The starting design is a 91-residue minibinder that rests its first and third helices against a bacterial YdhG-like domain-containing protein. Every structure and outcome here is a computed prediction, and none comes from an assay.

Target sequence: MSTFELKSDPKVKAVFDKYPEYVRDKMNRLRALVIETAEETPSVNVLEETLKWGEPSYITKNGSTLRMDWKAKTPEQYALFFQCSSRLVETFRIVFEEDFKFEGNRAIIFEMNQKLPIEQLKECIKATLTYHEVKHLMTLGI

Starting binder sequence: NAIKKFYREEALRAFRPAFKELRKLKRLKRQGGATEADLRQQEAKALQAAEQVVAQVRKEVGDNADKRDLIRALYAARQEVKDGVKEVAAQ

Computed backbone of the complex, before any changes:
């Protein structure tokens, strides 16, 4: 029986509420995918949702911090951000080379009208939330 | 350390088809609707793809002693596919 718990800082909701309406649904979809992935992952018992640098951020006991953001300067894009010192983006780029647009070693970039590759995205999220459990694996478990 | 990273990434690129078949197996198990025969067929596909990658790269590199680190990385990747198949079967 799962004992999953979401610990959410109420300031995160305020950030989501401030997104323009056309962005808010996209950002809420990303949030839902992160929560869903965490809930489906047996080794993740607690997901912390907080703000880092004003960005919604997701922290697990044995994972790497996952962040998401939308910026008015690039209004047609939104993103997931990963620790650039990890093997996350470099591995995702090799495994999913044609599924995502990447920025450096730190981000997956989404266009507003893009159909998201949901199953591949959930694999990236899972690897992030379990990073220190899987970092020894060539594919990070993907 | 930079050399080991390079060969790990080369092995991963070569093994993309095998890991794709392993991901299909994991998806089939997670979704819950696949028959035992469907799961065994997908297990075989993943394992066969892994063996095919090793065989093809070994044919291309032959007995080149300078490629030992690549061969080790390929064997590690193959083992990772095998372990993943066992893990799904144990679920």
């Amino acid at each position: 029986m799962s004992t999953f718990e979401l610990k959410s800082d109420p300031k995160v909701k305020a950030v989501f509420d401030k997104y323009p309406e056309y962005v808010r649904d996209k950002m809420n979809r990303l949030r839902a995918l992160v929560i869903e992935t965490a809930e489906e992952t047996p080794s993740v018992n607690v997901l912390e949702e907080t703000l880092k640098w004003g960005e919604p951020s997701y922290i697990t006991k044995n994972g790497s911090t996952l962040r998401m953001d939308w910026k008015a300067k690039t209004p047609e894009q939104y993103a997931l951000f990963f620790q650039c010192s990890s093997r996350l983006v470099e591995t995702f780029r090799i495994v999913f080379e044609e599924d995502f647009k990447f920025e450096g070693n730190r981000a997956i970039i989404f266009e507003m009208n893009q159909k998201l590759p949901i199953e591949q995205l959930k694999e990236c999220i899972k690897a992030t939330l379990t990073y220190h459990e899987v970092k020894h694996l060539m594919t990070l478990g993907i | 350390n930079a050399i080991k990273k390079f060969y790990r990434e080369e092995a991963l690129r070569a093994f993309r088809p095998a890991f794709k078949e392993l991901r299909k197996l994991k998806r089939l198990k997670r979704q819950g609707g696949a028959t035992e025969a469907d799961l065994r067929q997908q297990e075989a596909k993943a394992l066969q793809a892994a063996e095919q990658v090793v065989a093809q790269v070994r044919k291309e590199v032959g007995d080149n002693a300078d490629k030992r680190d690549l061969i080790r990385a390929l064997y590690a990747a193959r083992q990772e596919v095998k372990d993943g198949v066992k893990e799904v079967a144990a679920q």

Along binder helix 1, L12 lies against target I94, V95 and M138, F19 against target T139, and R23 against target F96 and I142. The binder's K5, R16 and R30 form salt bridges with target E90, E97 and E119, respectively. From helix 3, A77 and E80 meet the target loop around M138.

Substitutions always refer to the binder. Each variant is compared with the parent sequence, meaning the best design up to that point.

What does A76I do on helix 3? The variant scores above the parent sequence and replaces it. Alanine makes no steady target contact, whereas isoleucine reaches target M138, and this added nonpolar contact is a plausible source of the gain. Elsewhere, binder R16 picks up target V95 and binder R23 picks up target E123, while binder E80 loses a hydrogen bond to the backbone of target T139.

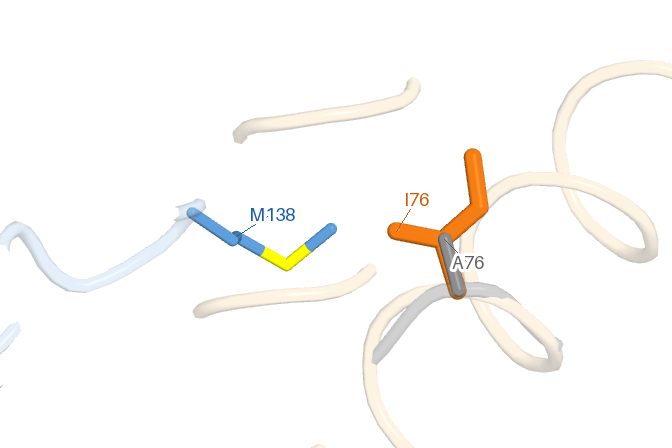
A76I beside target M138, with the old side chain in gray, the new one in orange and the target in blue. The close-ups each come from a single predicted structure, whose polar contacts are dashed; some don't hold up in repeat predictions, and the text doesn't count them.

How does R23N fare on helix 1? It is far inferior by the score. Arginine lies against target F96, E123 and I142, but asparagine only grazes F96, E119, Q120 and E123. The shorter, neutral side chain probably lacks the reach and charge to suit this partly acidic surface. Other helix 1 contacts shift too, with binder L12 and R16 both leaving target V95.

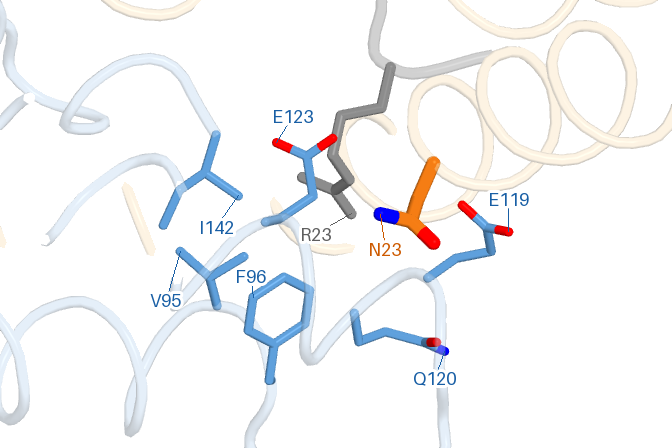
R23N with target V95, F96, E119, Q120, E123 and I142.

What happens with E9Y/L12I/K26R, all on helix 1? The combination comes out ahead in the prediction and becomes the parent sequence. Binder E9 places a negative charge near target E90, whereas tyrosine hydrogen-bonds to E90, rests against it and keeps the contact with target I94. Isoleucine at 12 retains target I94 and M138 while trading V95 for T139. Arginine at 26 preserves lysine's hydrogen bond to the backbone of target G141. Relief of charge repulsion is an attractive explanation, but no substitution is tested alone, so the credit belongs to the set.

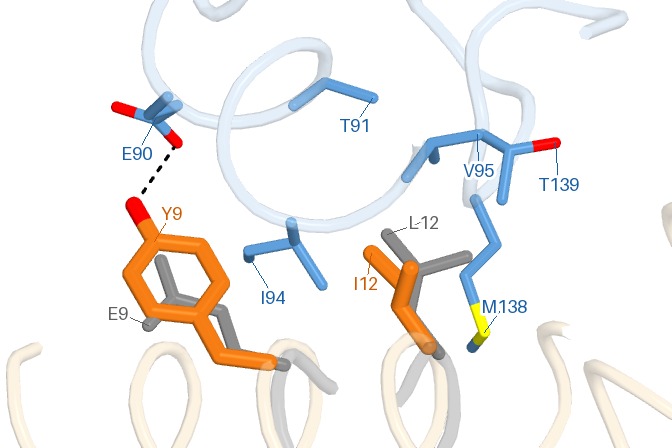
L12I and E9Y with target E90, T91, I94, V95, M138 and T139.

What is the effect of A73I on helix 3? The result is a large predicted loss. Alanine just brushes target M138, and isoleucine makes fuller contact with it, so the contacts do not explain the outcome. A branched side chain may crowd this part of the interface.

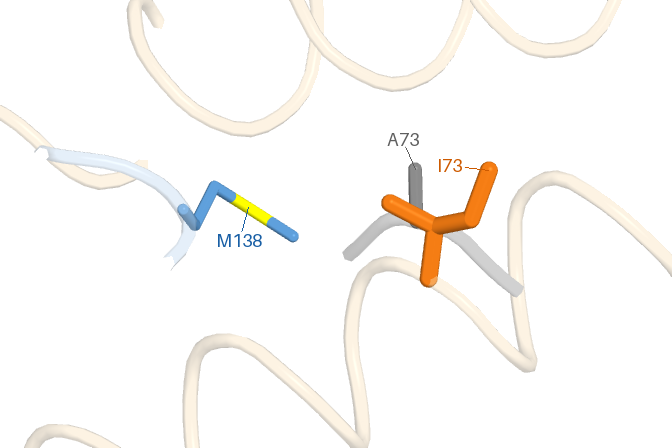
A73I next to target M138.

How does R23W compare with the parent sequence? It scores far below. Tryptophan keeps target F96 and I142, adds V95 and hydrogen-bonds to the backbone of I142, but gives up target E123. Binder R16 also loses target V95. Since asparagine fares badly too, the position may need arginine's combination of length, flexibility and positive charge, which aromatic bulk cannot supply.

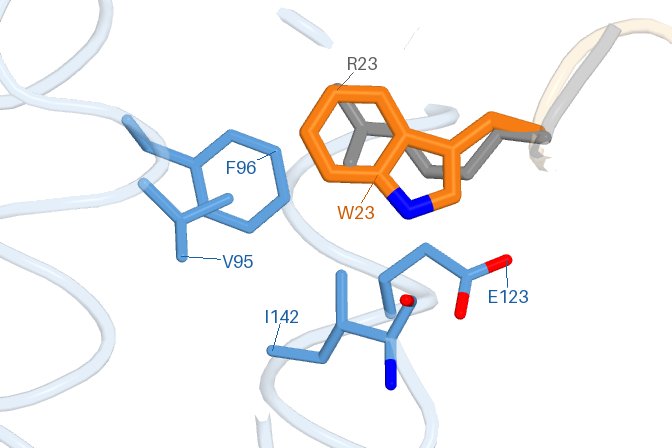
R23W with target V95, F96, E123 and I142.

What follows from A11L on helix 1? The variant comes out far behind in the prediction. Alanine sits at the fringe of target M138, and with leucine the complex has no reliable modelled arrangement. There may be too little room for a larger side chain, though no new contacts are available to confirm that.

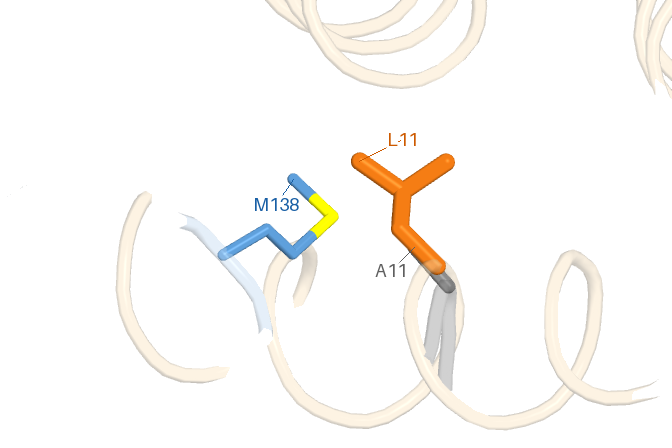
A11L near target M138.

Where does R23Q leave the design? It is far inferior by the score. Arginine's contacts with target F96, E123 and I142 have no dependable counterpart, because the variant cannot be placed with confidence. Glutamine is longer than asparagine but still neutral and shorter than arginine, which fits the idea that reach and charge matter together.

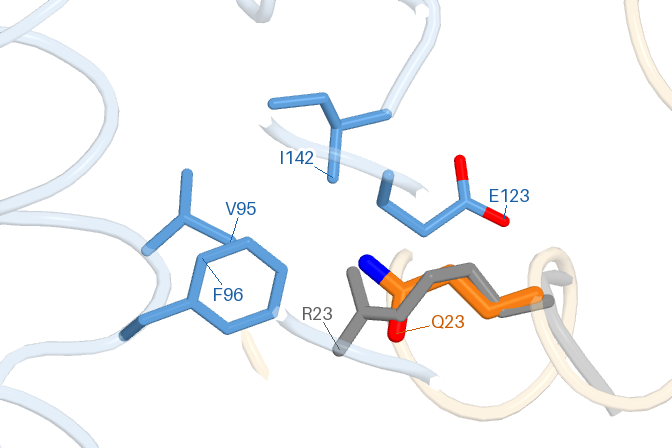
R23Q with target V95, F96, E123 and I142.

What does E80K do on helix 3? It brings a large predicted loss. Glutamate lies against target L137 and M138 and hydrogen-bonds to the M138 backbone, while the lysine variant yields no trustworthy pose. A carboxylate can accept hydrogen bonds from backbone NH groups and lysine's amine cannot, so the reversal probably removes an anchor on this loop.

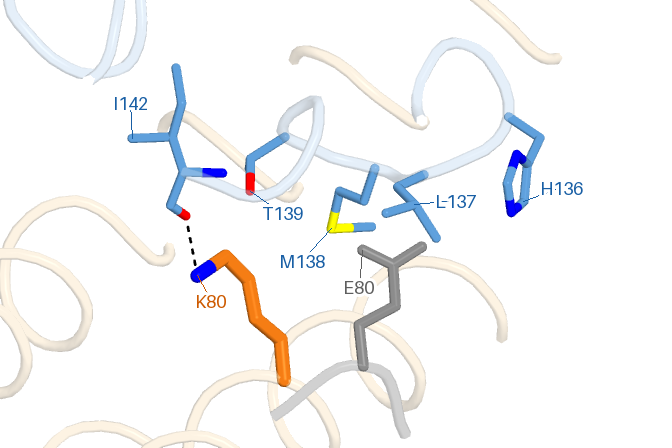
E80K with target H136, L137, M138, T139 and I142.

How does helix 1 respond to R13M/F19Q/R23I? The variant scores far below the parent sequence. Methionine at 13 keeps target I94 but lacks the salt bridge that arginine now makes with target E97. Glutamine at 19 exchanges phenylalanine's packing on target T139 for hydrogen bonds to T139 and the backbone of target I142. Isoleucine at 23 retains only target F96. A new salt bridge from binder R26 to target E123 does not rescue the design. Removing R23 is a likely contributor, given the earlier variants, but the effects cannot be separated.

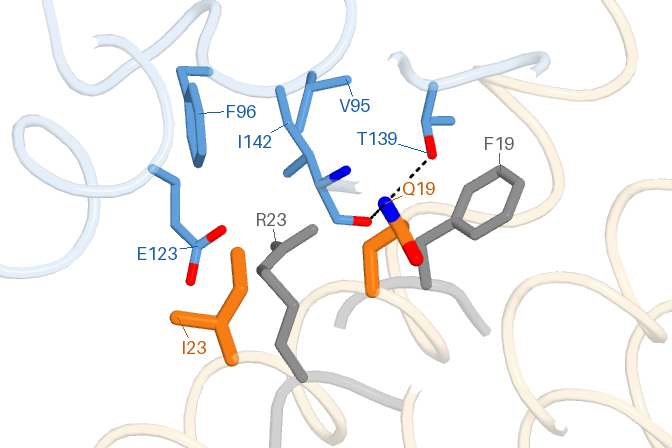
R23I and F19Q with target V95, F96, E123, T139 and I142.

What about A77I on helix 3? It is superior by the score and is carried forward. In the parent sequence alanine only skims target M138, whereas isoleucine settles against both M138 and T139, probably filling available space along the loop. Helix 1 adjusts as well: F19 gains target V95 and R26 forms a salt bridge with target E123. In exchange, binder I12 leaves target M138 and T139, binder R23 leaves target I142, and binder R30 comes near the like charge of target K122.

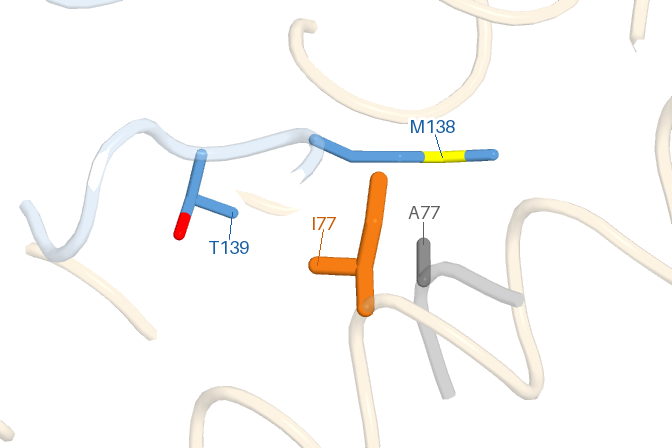
A77I with target M138 and T139.

What difference does F6E make on helix 1? The variant is about level by the score, and the parent sequence stays. Neither phenylalanine nor glutamate makes a steady target contact, which probably explains why so sharp a change in chemistry matters so little.

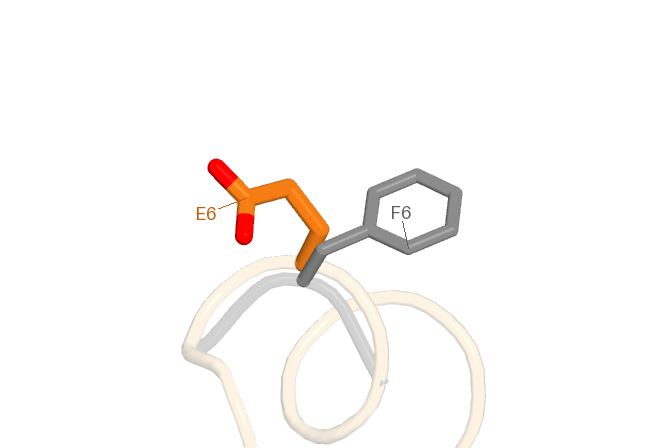
F6E, with no target residue close enough to be drawn.

How does F19W/A73M/E80D fare across helices 1 and 3? It comes out far behind in the prediction, with no dependable placement on the target. In the parent sequence, F19 contacts target V95 and T139, and A73 contacts target M138. Binder E80 now hydrogen-bonds to the backbones of target M138 and T139 and to the T139 side chain. Tryptophan and methionine add bulk, while aspartate keeps the charge on a shorter arm. Crowding or lost reach could be responsible, but no single substitution can be blamed.

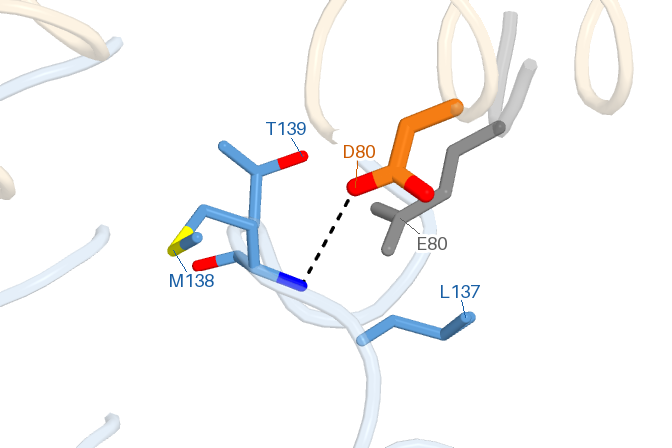
E80D with target L137, M138 and T139.

What does K82R do on helix 3? It scores about the same as the parent sequence and is not adopted. The charge is conserved and neither side chain steadily touches the target, so the interface presumably has little to respond to.

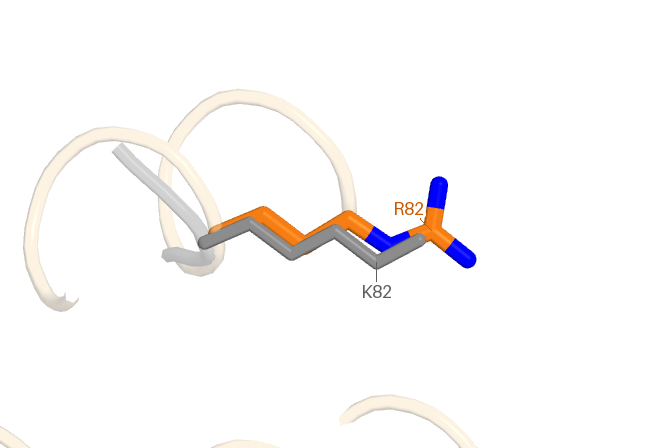
K82R, with no target residue near enough to appear.

What results from R30P/I77V/E80S? The predicted loss is large, and the binder's position becomes uncertain. Proline removes the charge that pairs with target E119 and may disturb helix 1. Valine offers less surface than isoleucine to target M138 and T139, and serine lacks glutamate's reach and charge for hydrogen bonding to the same loop. Each could hurt, but their shares are unknown.

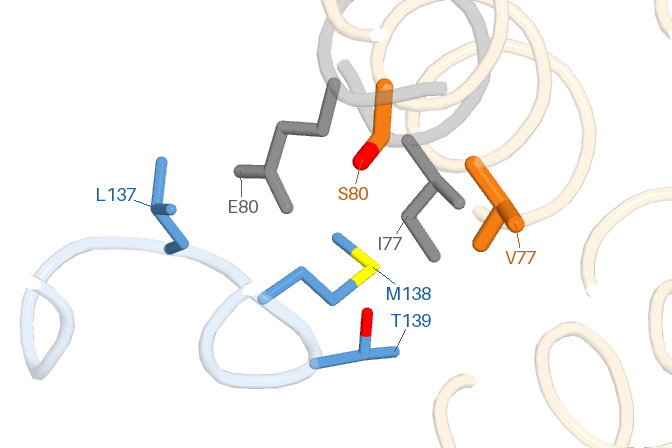
E80S and I77V with target L137, M138 and T139.

How does Q56K on helix 2 compare? The prediction is essentially unchanged, so the parent sequence remains. Neither glutamine nor lysine has a steady target contact. Binder R30 gains a contact with target E40, without an evident benefit.

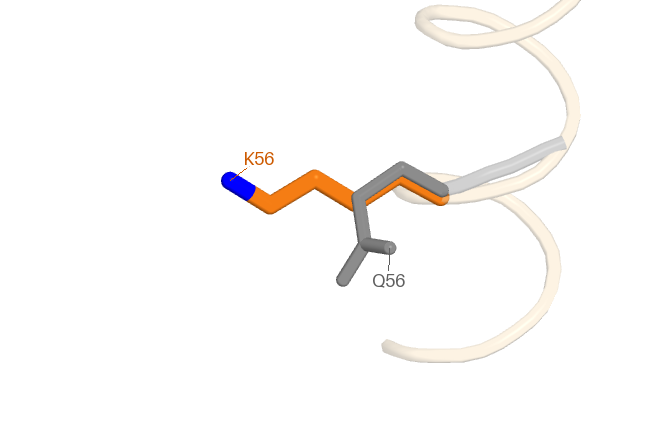
Q56K, with no target residue within drawing distance.

What happens with Y9K/R16V/R23W on helix 1? The variant scores below the parent sequence. Lysine at 9 still lies against target E90 and I94 but lacks tyrosine's hydrogen bond. Valine at 16 only grazes target I94 and V95, losing arginine's hydrogen bond to the I94 backbone and its salt bridge with target E97. At 23, arginine's contacts with target Q120 and E123 give way to tryptophan's with V95, F96, E123 and I142. Binder K5 gains a salt bridge with target E90. The lost polar interactions may outweigh the added packing, although the substitutions are not separated here.

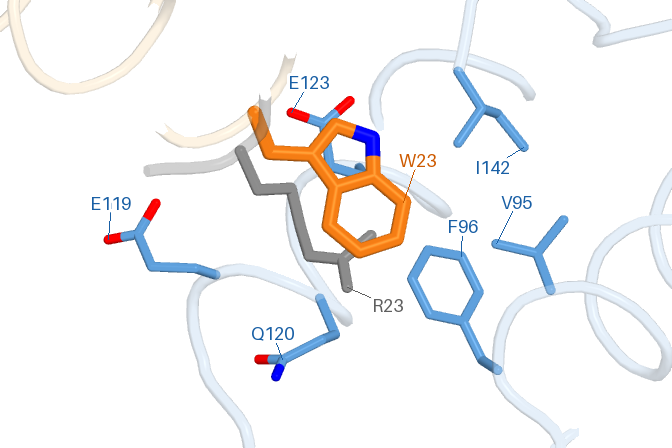
R23W with target V95, F96, E119, Q120, E123 and I142.

The best design overall carries E9Y/L12I/K26R/A76I/A77I. It scores far above the starting design, and its interface is predicted with confidence.

Final binder sequence: NAIKKFYRYEAIRAFRPAFKELRKLRRLKRQGGATEADLRQQEAKALQAAEQVVAQVRKEVGDNADKRDLIRALYIIRQEVKDGVKEVAAQ

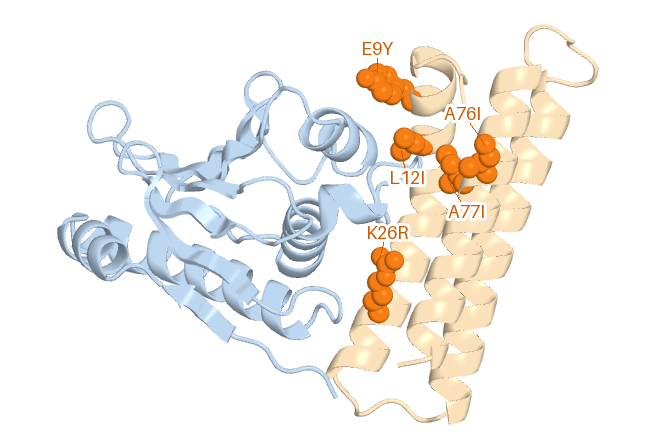
The whole final complex, with the target in pale blue, the binder in pale orange and the side chains that differ from the start as orange spheres.

Against this target, the predictions favor nonpolar cover for the loop at M138 and T139, supplied by isoleucines at binder positions 76 and 77. Beside them, they favor glutamate at binder position 80 to hydrogen-bond with that loop. Binder positions 11 and 73 do better as alanine than with the larger residues tried, so extra bulk near target M138 helps only in particular places.

On helix 1, the favored design sets Y9 and I12 against target I94, with the tyrosine also hydrogen-bonding to target E90, and F19 against target V95 and T139. Long, positive side chains meet the target's acidic residues: binder R16 pairs with E97, R23 and R26 meet E123, and R30 pairs with E119. The evidence is strongest for R23, since the other helix 1 positions named here change only in combinations. The predictions argue against replacing R23 with a neutral residue or reversing the charge of binder E80, and they show little to gain from the substitutions tried at binder positions 6, 56 and 82, away from the interface.